# Designing a minibinder against a Rhodanobacteraceae peptidyl-prolyl cis-trans isomerase

The target is a peptidyl-prolyl cis-trans isomerase from Rhodanobacteraceae.

Target sequence: MYRPLALFATALLALGAFGPRPVQADDVTKLTITDQKVGTGNTARDDATVTINYTGWLYDAKAPDHRGAKFDSSYESGRPLTFAIGAEEVISGMDSGVKGMRVGGKREIIIPSGMGYGHHGAGSKIPPDHALVFDIELVGVH

Starting binder sequence: MSFIEKIYLLLIALIELYKKYKPELSEEEQKKRAKEVLYSILKVATQEFIEEIYKEVKKEVKK

Here is the predicted structure of the unmutated complex.
Amino acid sequence: MYRPLALFATALLALGAFGPRPVQADDVTKLTITDQKVGTGNTARDDATVTINYTGWLYDAKAPDHRGAKFDSSYESGRPLTFAIGAEEVISGMDSGVKGMRVGGKREIIIPSGMGYGHHGAGSKIPPDHALVFDIELVGVH
Amino acid sequence: MSFIEKIYLLLIALIELYKKYKPELSEEEQKKRAKEVLYSILKVATQEFIEEIYKEVKKEVKK
């Protein structure tokens, strides 16, 4: 039987949350937004629920178009992501970067680590203090 | 599930868990605590571990 949250938090502490910090490796300081295609459909307004397709890479200043290692793609899983803008359900760079898109649009966003996964990183795929590049396609506004 | 989708779903499930077991906290505080737990998981977890935790949290929410 799965126990209440207190047992769950204890297990998390046992996983060694105090481990050493990896070396930070990026120079991106602000969110950078570049429209590749402006959509013609509904606008992703504040408080809208949106559906997006995306591909995400680690930022790498020395890589072509700054796209280092790819860490994720909704196209490969076949499952677009649906989330509420401004509800803090995704990293703040994605919240800010999707706002104002129109359905059918495509946008590149370069996300500084402070608007991404910060000092924590995310598992084995995203190091601490690392900037991200996303290509985003807005599929729907609801 | 894609990697970001797993993270998203786990966060939503953790917020639901806090809403269930700590309803006295504001929505803002519930999200804050859920995010702190999420980031602790993300620091050490593999993709498979994230998905397993998500499944266990969803079970607890559904009780």

Every structure and binding outcome here comes from prediction, and none has been measured.

## Mutant 1: A45V and Q47E

Claim: with A45V and Q47E, the binder is predicted to bind better than the starting design. Agree or disagree?

Result: Agree, it is predicted to bind better. In the binder's third helix, Q47 rests against target K125, and E47 keeps that contact while adding a salt bridge. Binder loop position 45 only grazes the target as either alanine or valine. The charge pair is a plausible cause, but this mutant cannot separate the two replacements. Both pass into the parent, the best design so far, from which the next mutant is made.

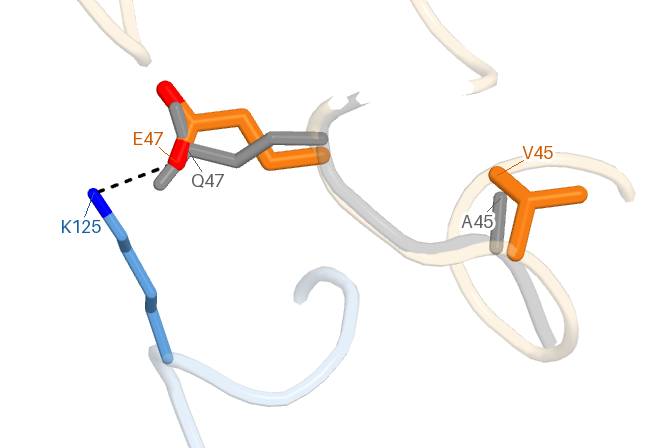
Q47E and A45V with target K125, showing old side chains in gray, new ones in orange and target residues in blue. Throughout, dashed lines are the polar contacts of just the one model drawn; the description keeps to bonds found in a majority of the models.

## Mutant 2: E5R

Does E5R compromise predicted recognition of the target?

Result: Yes, predicted recognition is compromised. E5, in the binder's first helix, lies against target R79 and forms a salt bridge with it. Arginine still reaches that residue but sets one positive charge beside another, probably turning attraction into repulsion. The parent keeps E5.

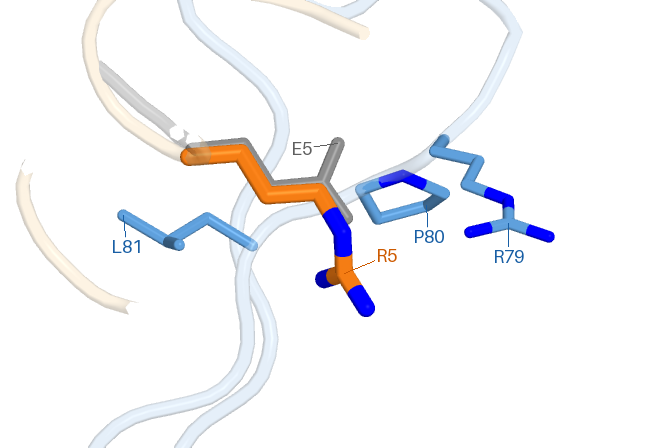
E5R with target R79, P80 and L81.

## Mutant 3: K22Y

Does K22Y reduce how well the binder is expected to hold onto the target?

Result: No, the expected hold is about the same. Position 22 sits in a binder loop, where neither lysine nor tyrosine makes a consistent contact with the target. The parent is unchanged.

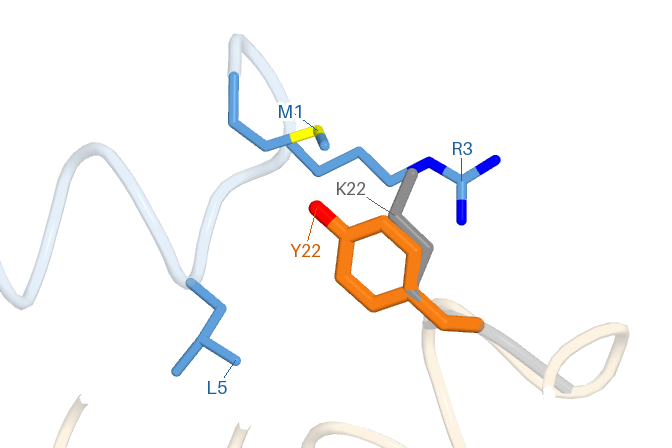
K22Y with target M1, R3 and L5, with the old binder overlaid on the new pose.

## Mutant 4: Y39F and F49Q

Up, down or flat: how do Y39F and F49Q affect predicted binding?

Result: Predicted binding goes up. In the binder's second helix, the ring at position 39 sits against target Y117 and H120 with or without its hydroxyl. Position 49, in the third helix, has no lasting target contact before or after. The contacts do not explain the gain, and neither replacement can take sole credit. Both join the parent.

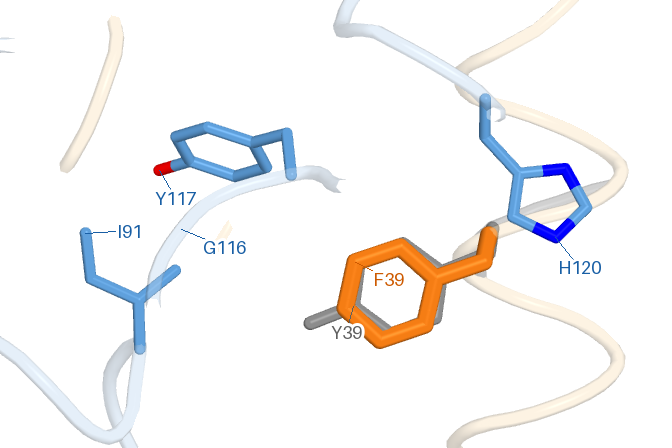
Y39F with target I91, G116, Y117 and H120.

## Mutant 5: F3Q and K43N

Rate F3Q with K43N for modelled binding: helps, hurts or neutral?

Result: The pair hurts modelled binding. F3, in the binder's first helix, nestles among target F71, D72, A122, K125 and I126. Glutamine retains only the backbone hydrogen bond to D72, and neighbouring binder I4 loses touch with target F71. In the second helix, position 43 meets target H120 as either residue, while binder F39 gains a backbone hydrogen bond to that histidine. Losing the F3 ring is the likelier cause, though it is not tested alone here. Neither replacement is kept.

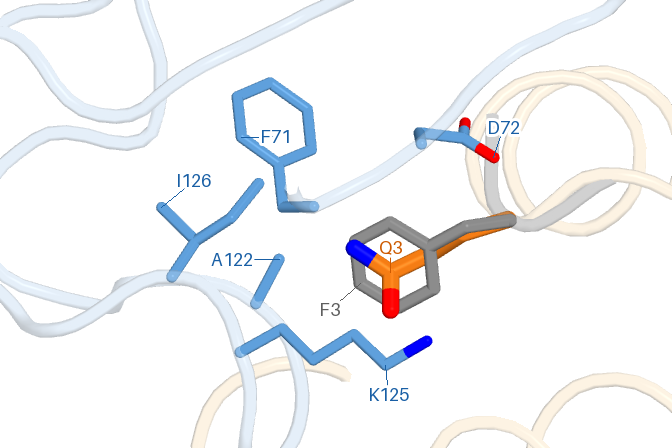
F3Q with target F71, D72, A122, K125 and I126.

## Mutant 6: K22Y

On the parent that now carries F39 and Q49, does K22Y weaken predicted binding?

Result: No, predicted binding again looks unaffected. This binder loop position still forms no stable contact with the target, so an aromatic ring apparently has nothing to add. The parent keeps K22.

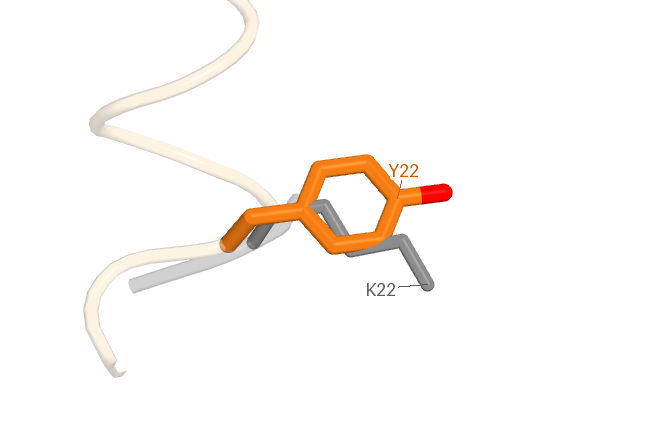
K22Y, with no target residue near enough to be drawn.

## Mutant 7: E5K

Claim: the E5K mutant is predicted to be a better binder than the parent. Agree or disagree?

Result: Disagree; it is predicted to bind far worse. Lysine gives up both the salt bridge and the close contact with target R79, and only brushes target Y54 and L81. Together with E5R, this suggests that a positive side chain is a poor match opposite the target's arginine. E5 stays.

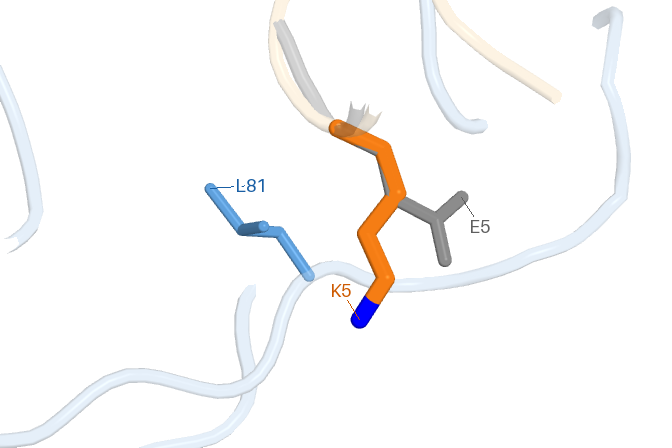
E5K with target L81, with the old binder overlaid on the new pose.

## Mutant 8: F3E and K35I

Do F3E and K35I compromise predicted recognition of the target?

Result: Yes, predicted recognition is severely compromised. The mutant cannot be placed reliably on the target, so only the parent's contacts offer clues. F3E puts a negative charge where the binder's ring lay among largely nonpolar groups and beside the acidic target D72. K35I, in the second helix, removes a salt bridge to target E88. Either could contribute, and both are dropped.

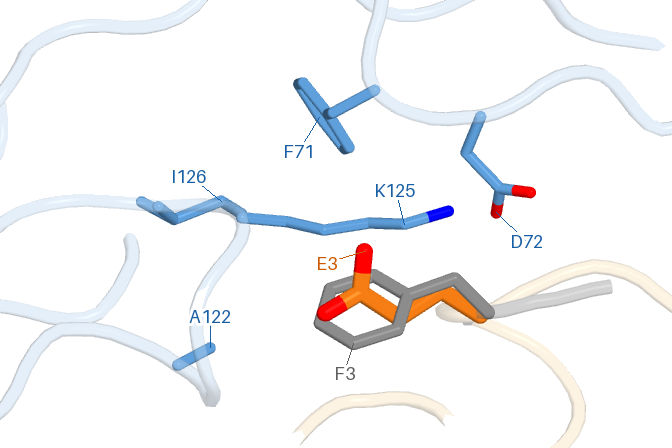
F3E overlaid on the parent's pose, with target F71, D72, A122, K125 and I126.

## Mutant 9: V45A

Does V45A loosen the binder's expected hold on the target?

Result: No, the expected hold becomes firmer. Both side chains at this binder loop position just skim target G123 and S124, and binder F3 loses its contact with target F71, so the contacts leave the gain unexplained. The parent returns to the original alanine. This suggests that mutant 1 owed its gain to Q47E, although the binder has changed elsewhere since then.

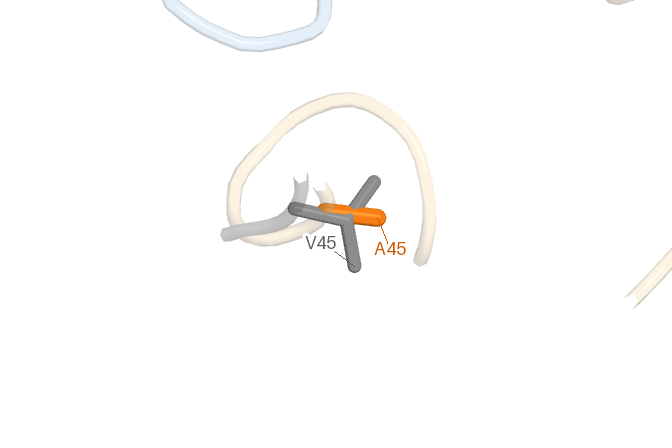
V45A, with no target residue near enough to be drawn.

## Mutant 10: L11K and F39Q

Up, down or flat: how do L11K and F39Q affect computed binding?

Result: Computed binding goes down. In the binder's first helix, K11 keeps leucine's contact with target E89 and adds a hydrogen bond to the backbone of target E88. Binder Q39, however, no longer engages target Y117 and H120, and binder K31 loses its hydrogen bond to the backbone of target A87. The missing aromatic packing may outweigh the new bond, though L11K could carry a cost of its own. The parent stands.

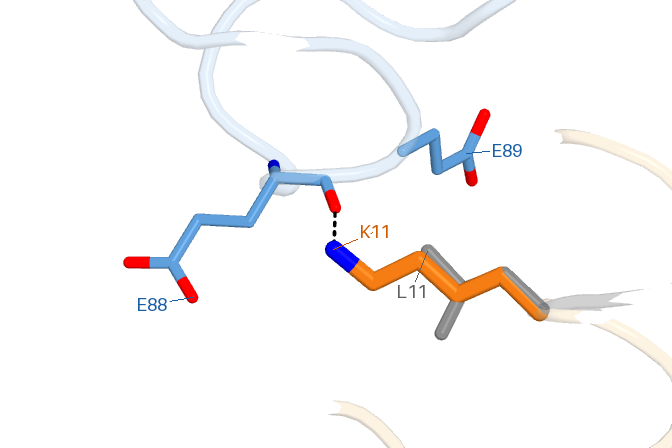
L11K with target E88 and E89.

## Mutant 11: M1I and F39L

Rate M1I with F39L for predicted binding: helps, hurts or neutral?

Result: The pair hurts predicted binding. At the binder's N-terminus, isoleucine settles against target R79, which methionine hardly reached. At binder position 39, leucine keeps target H120 but loses target Y117. A flat ring may span those two side chains better than leucine can, although the effect of M1I is not separated out. Neither is carried forward.

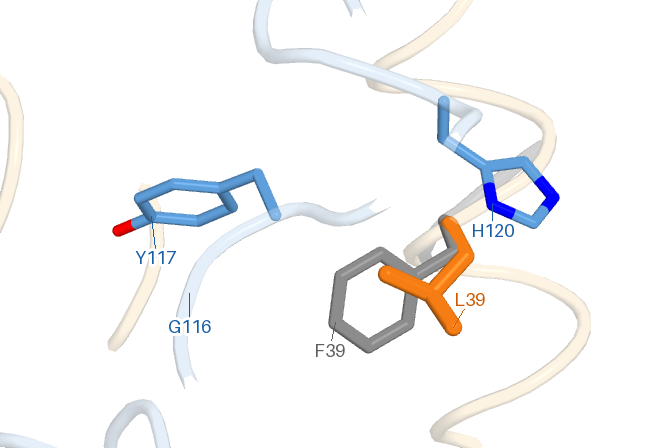
F39L with target G116, Y117 and H120.

## Mutant 12: Y8R and L42T

Do Y8R and L42T weaken modelled binding?

Result: Yes, modelled binding is much weaker. In the binder's first helix, Y8 lies against target L81, F83 and E89 and hydrogen-bonds to the backbone of target T82. Arginine loses L81, keeps the rest and adds a salt bridge to E89. In the second helix, T42 preserves a backbone hydrogen bond with target G123 but lacks leucine's packing against target Y117 and A122.

The binder also shifts, separating its F3, E5 and K31 from target I126, R79 and A87, respectively. The new charge pair apparently cannot make up for the lost packing, though the blame cannot be divided between the replacements. Both are dropped.

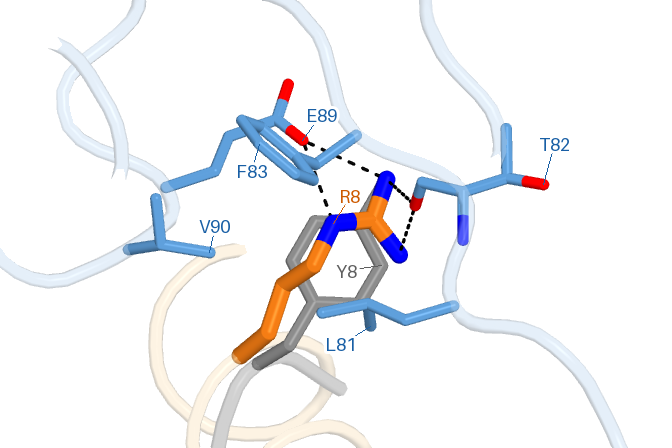
Y8R with target L81, T82, F83, E89 and V90.

## Mutant 13: L42S

Claim: the L42S mutant is predicted to bind better than the parent. Agree or disagree?

Result: Disagree; it is predicted to bind far worse. No dependable bound arrangement emerges. Small, polar serine probably cannot fill the space that leucine occupies against target Y117 and A122. This single replacement shows that binder L42 matters to the prediction, and makes L42T a plausible contributor in the previous mutant. The parent keeps L42.

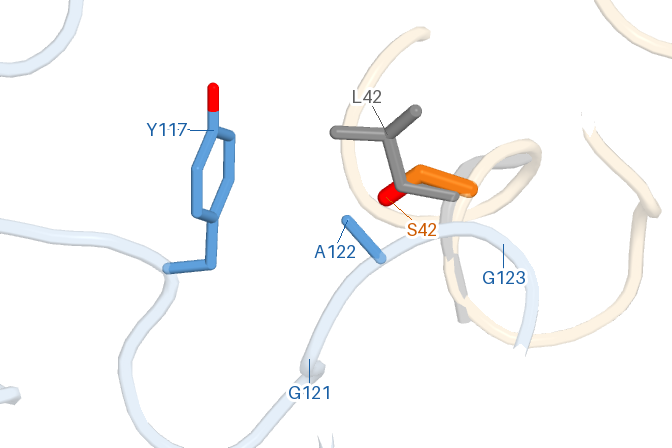
L42S overlaid on the parent's pose, with target Y117, G121, A122 and G123.

## Mutant 14: E47A

Does E47A compromise predicted recognition of the target?

Result: No, predicted recognition is essentially unaffected. Alanine loses the salt bridge to target K125 and makes only a glancing contact with it. The bridge therefore looks dispensable, which casts doubt on it as the explanation for mutant 1. Charge pairs often contribute little when water can satisfy both partners. The parent retains E47.

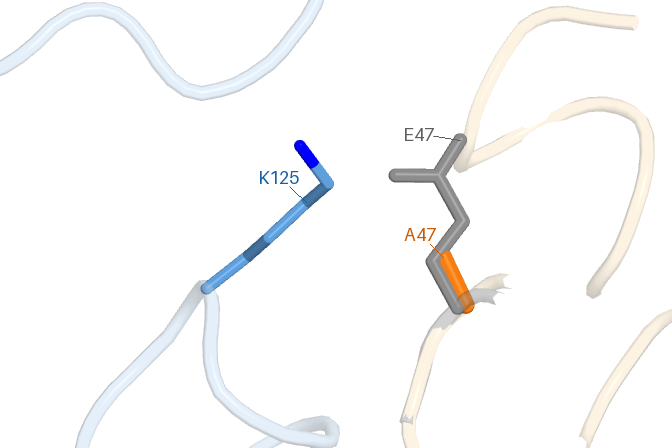
E47A with target K125.

## Mutant 15: I4R and K31R

Do I4R and K31R reduce how well the binder is expected to hold onto the target?

Result: Yes, the expected hold is greatly reduced. The mutant's position on the target is too uncertain to read contacts from. In the parent, first-helix I4 fits against the aromatic rings of target Y54, F71 and F134, a setting ill suited to a long, charged side chain. Second-helix K31 hydrogen-bonds to the backbone of target A87, which arginine could in principle also do. I4R is thus the stronger suspect, but it is not isolated. Neither is kept.

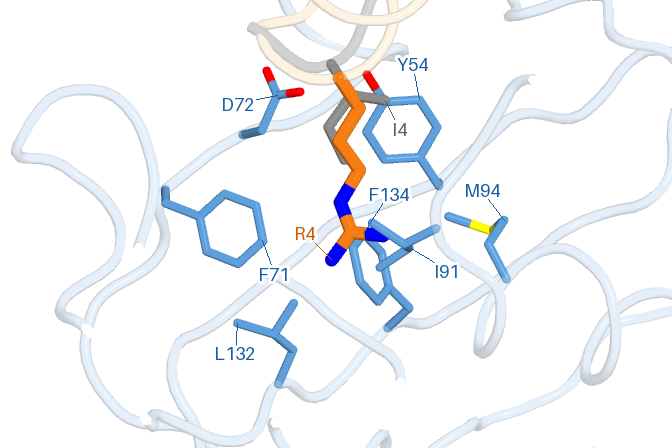
I4R overlaid on the parent's pose, with target Y54, F71, D72, I91, M94, L132 and F134.

## Mutant 16: I15R

Up, down or flat: how does I15R affect predicted binding?

Result: Predicted binding goes up. I15, in the binder's first helix, has no regular partner on the target, whereas arginine reaches the loop at target A87 and E88 and hydrogen-bonds to its backbone. Arginine's length and hydrogen-bond donors suit exposed backbone carbonyls. Binder K31 loses its bond to target A87 and binder K35 its salt bridge to target E88, so R15 appears to take over this loop at a net gain. It joins the parent.

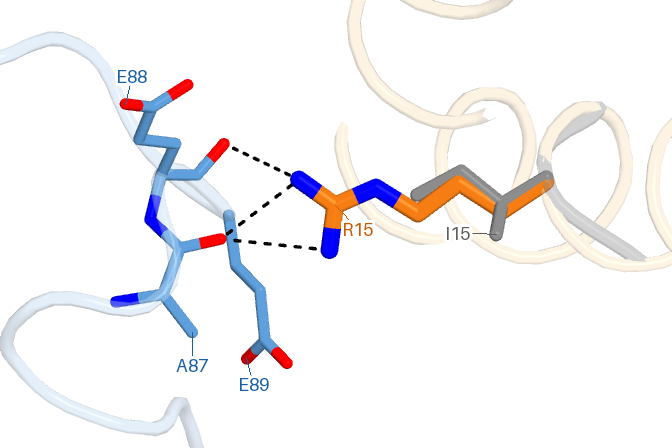
I15R with target A87, E88 and E89, with the old binder overlaid on the new pose.

## Mutant 17: F3I

Rate F3I for computed binding: helps, hurts or neutral?

Result: It hurts computed binding. Isoleucine still meets target D72 and A122, but loses target K125 and I126 and the backbone hydrogen bond to D72. Nearby, binder S2 gains a hydrogen bond to target D72, and binder I4 trades target F134 for D72 and Y117. Nonpolar character alone seems insufficient at binder position 3, where the ring's size and shape probably matter too. F3 stays.

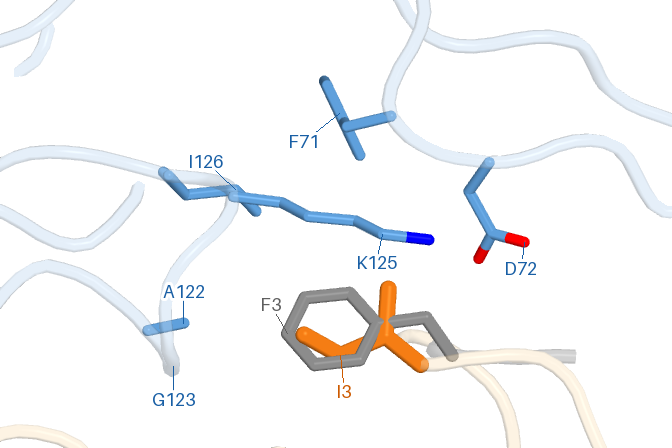
F3I with target F71, D72, A122, G123, K125 and I126.

## Mutant 18: S40L

Does S40L weaken predicted binding?

Result: No, predicted binding looks about the same. Position 40, in the binder's second helix, only grazes target H120 as either serine or leucine, so the added bulk finds no new packing. The parent keeps S40.

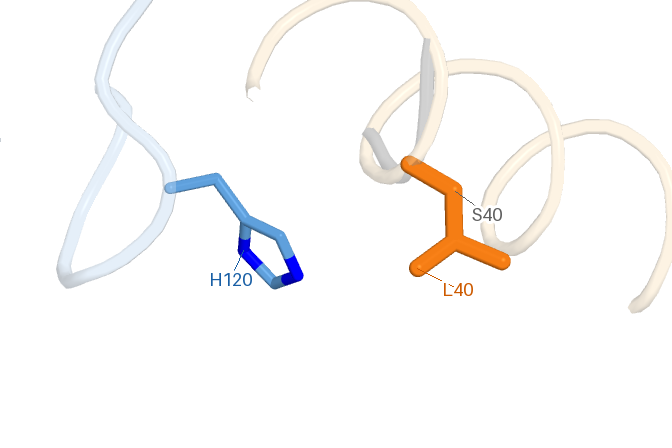
S40L with target H120.

## The final design: I15R, Y39F, Q47E and F49Q

The best design overall is mutant 16, which differs from the start by I15R, Y39F, Q47E and F49Q. It is predicted to bind far better than the starting design, and its interface is modelled with confidence.

Final binder sequence: MSFIEKIYLLLIALRELYKKYKPELSEEEQKKRAKEVLFSILKVATEEQIEEIYKEVKKEVKK

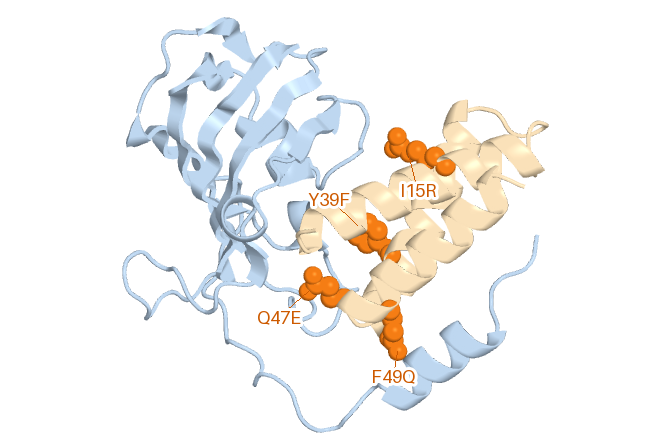
The whole final complex, with the target in pale blue, the binder in pale orange and side chains that differ from the start as orange spheres.

## What this target wants from a binder

The predictions favor well-fitted nonpolar side chains on the binder's first two helices. The clearest cases are phenylalanine at position 3, reaching target A122, K125 and I126, and leucine at 42, against target Y117 and A122. Paired replacements give less direct support to isoleucine at 4 among target Y54, F71 and F134, tyrosine at 8 against target L81 and F83, and phenylalanine at 39 across target Y117 and H120.

Around that core, they favor glutamate at binder position 5, opposite target R79, and arginine at 15, bonding to the backbone of target A87 and E88. The salt bridge from binder E47 appears optional, and the replacements tried at binder positions 22 and 40 make little difference. Alanine is preferred to valine at 45.

The predictions argue against a positive charge at binder position 5, a smaller or polar side chain at 3 or 42 and, less certainly, arginine at 4 or 8 or loss of the ring at 39. In these mutants, a new hydrogen bond or salt bridge does not appear to compensate for losing a core side chain.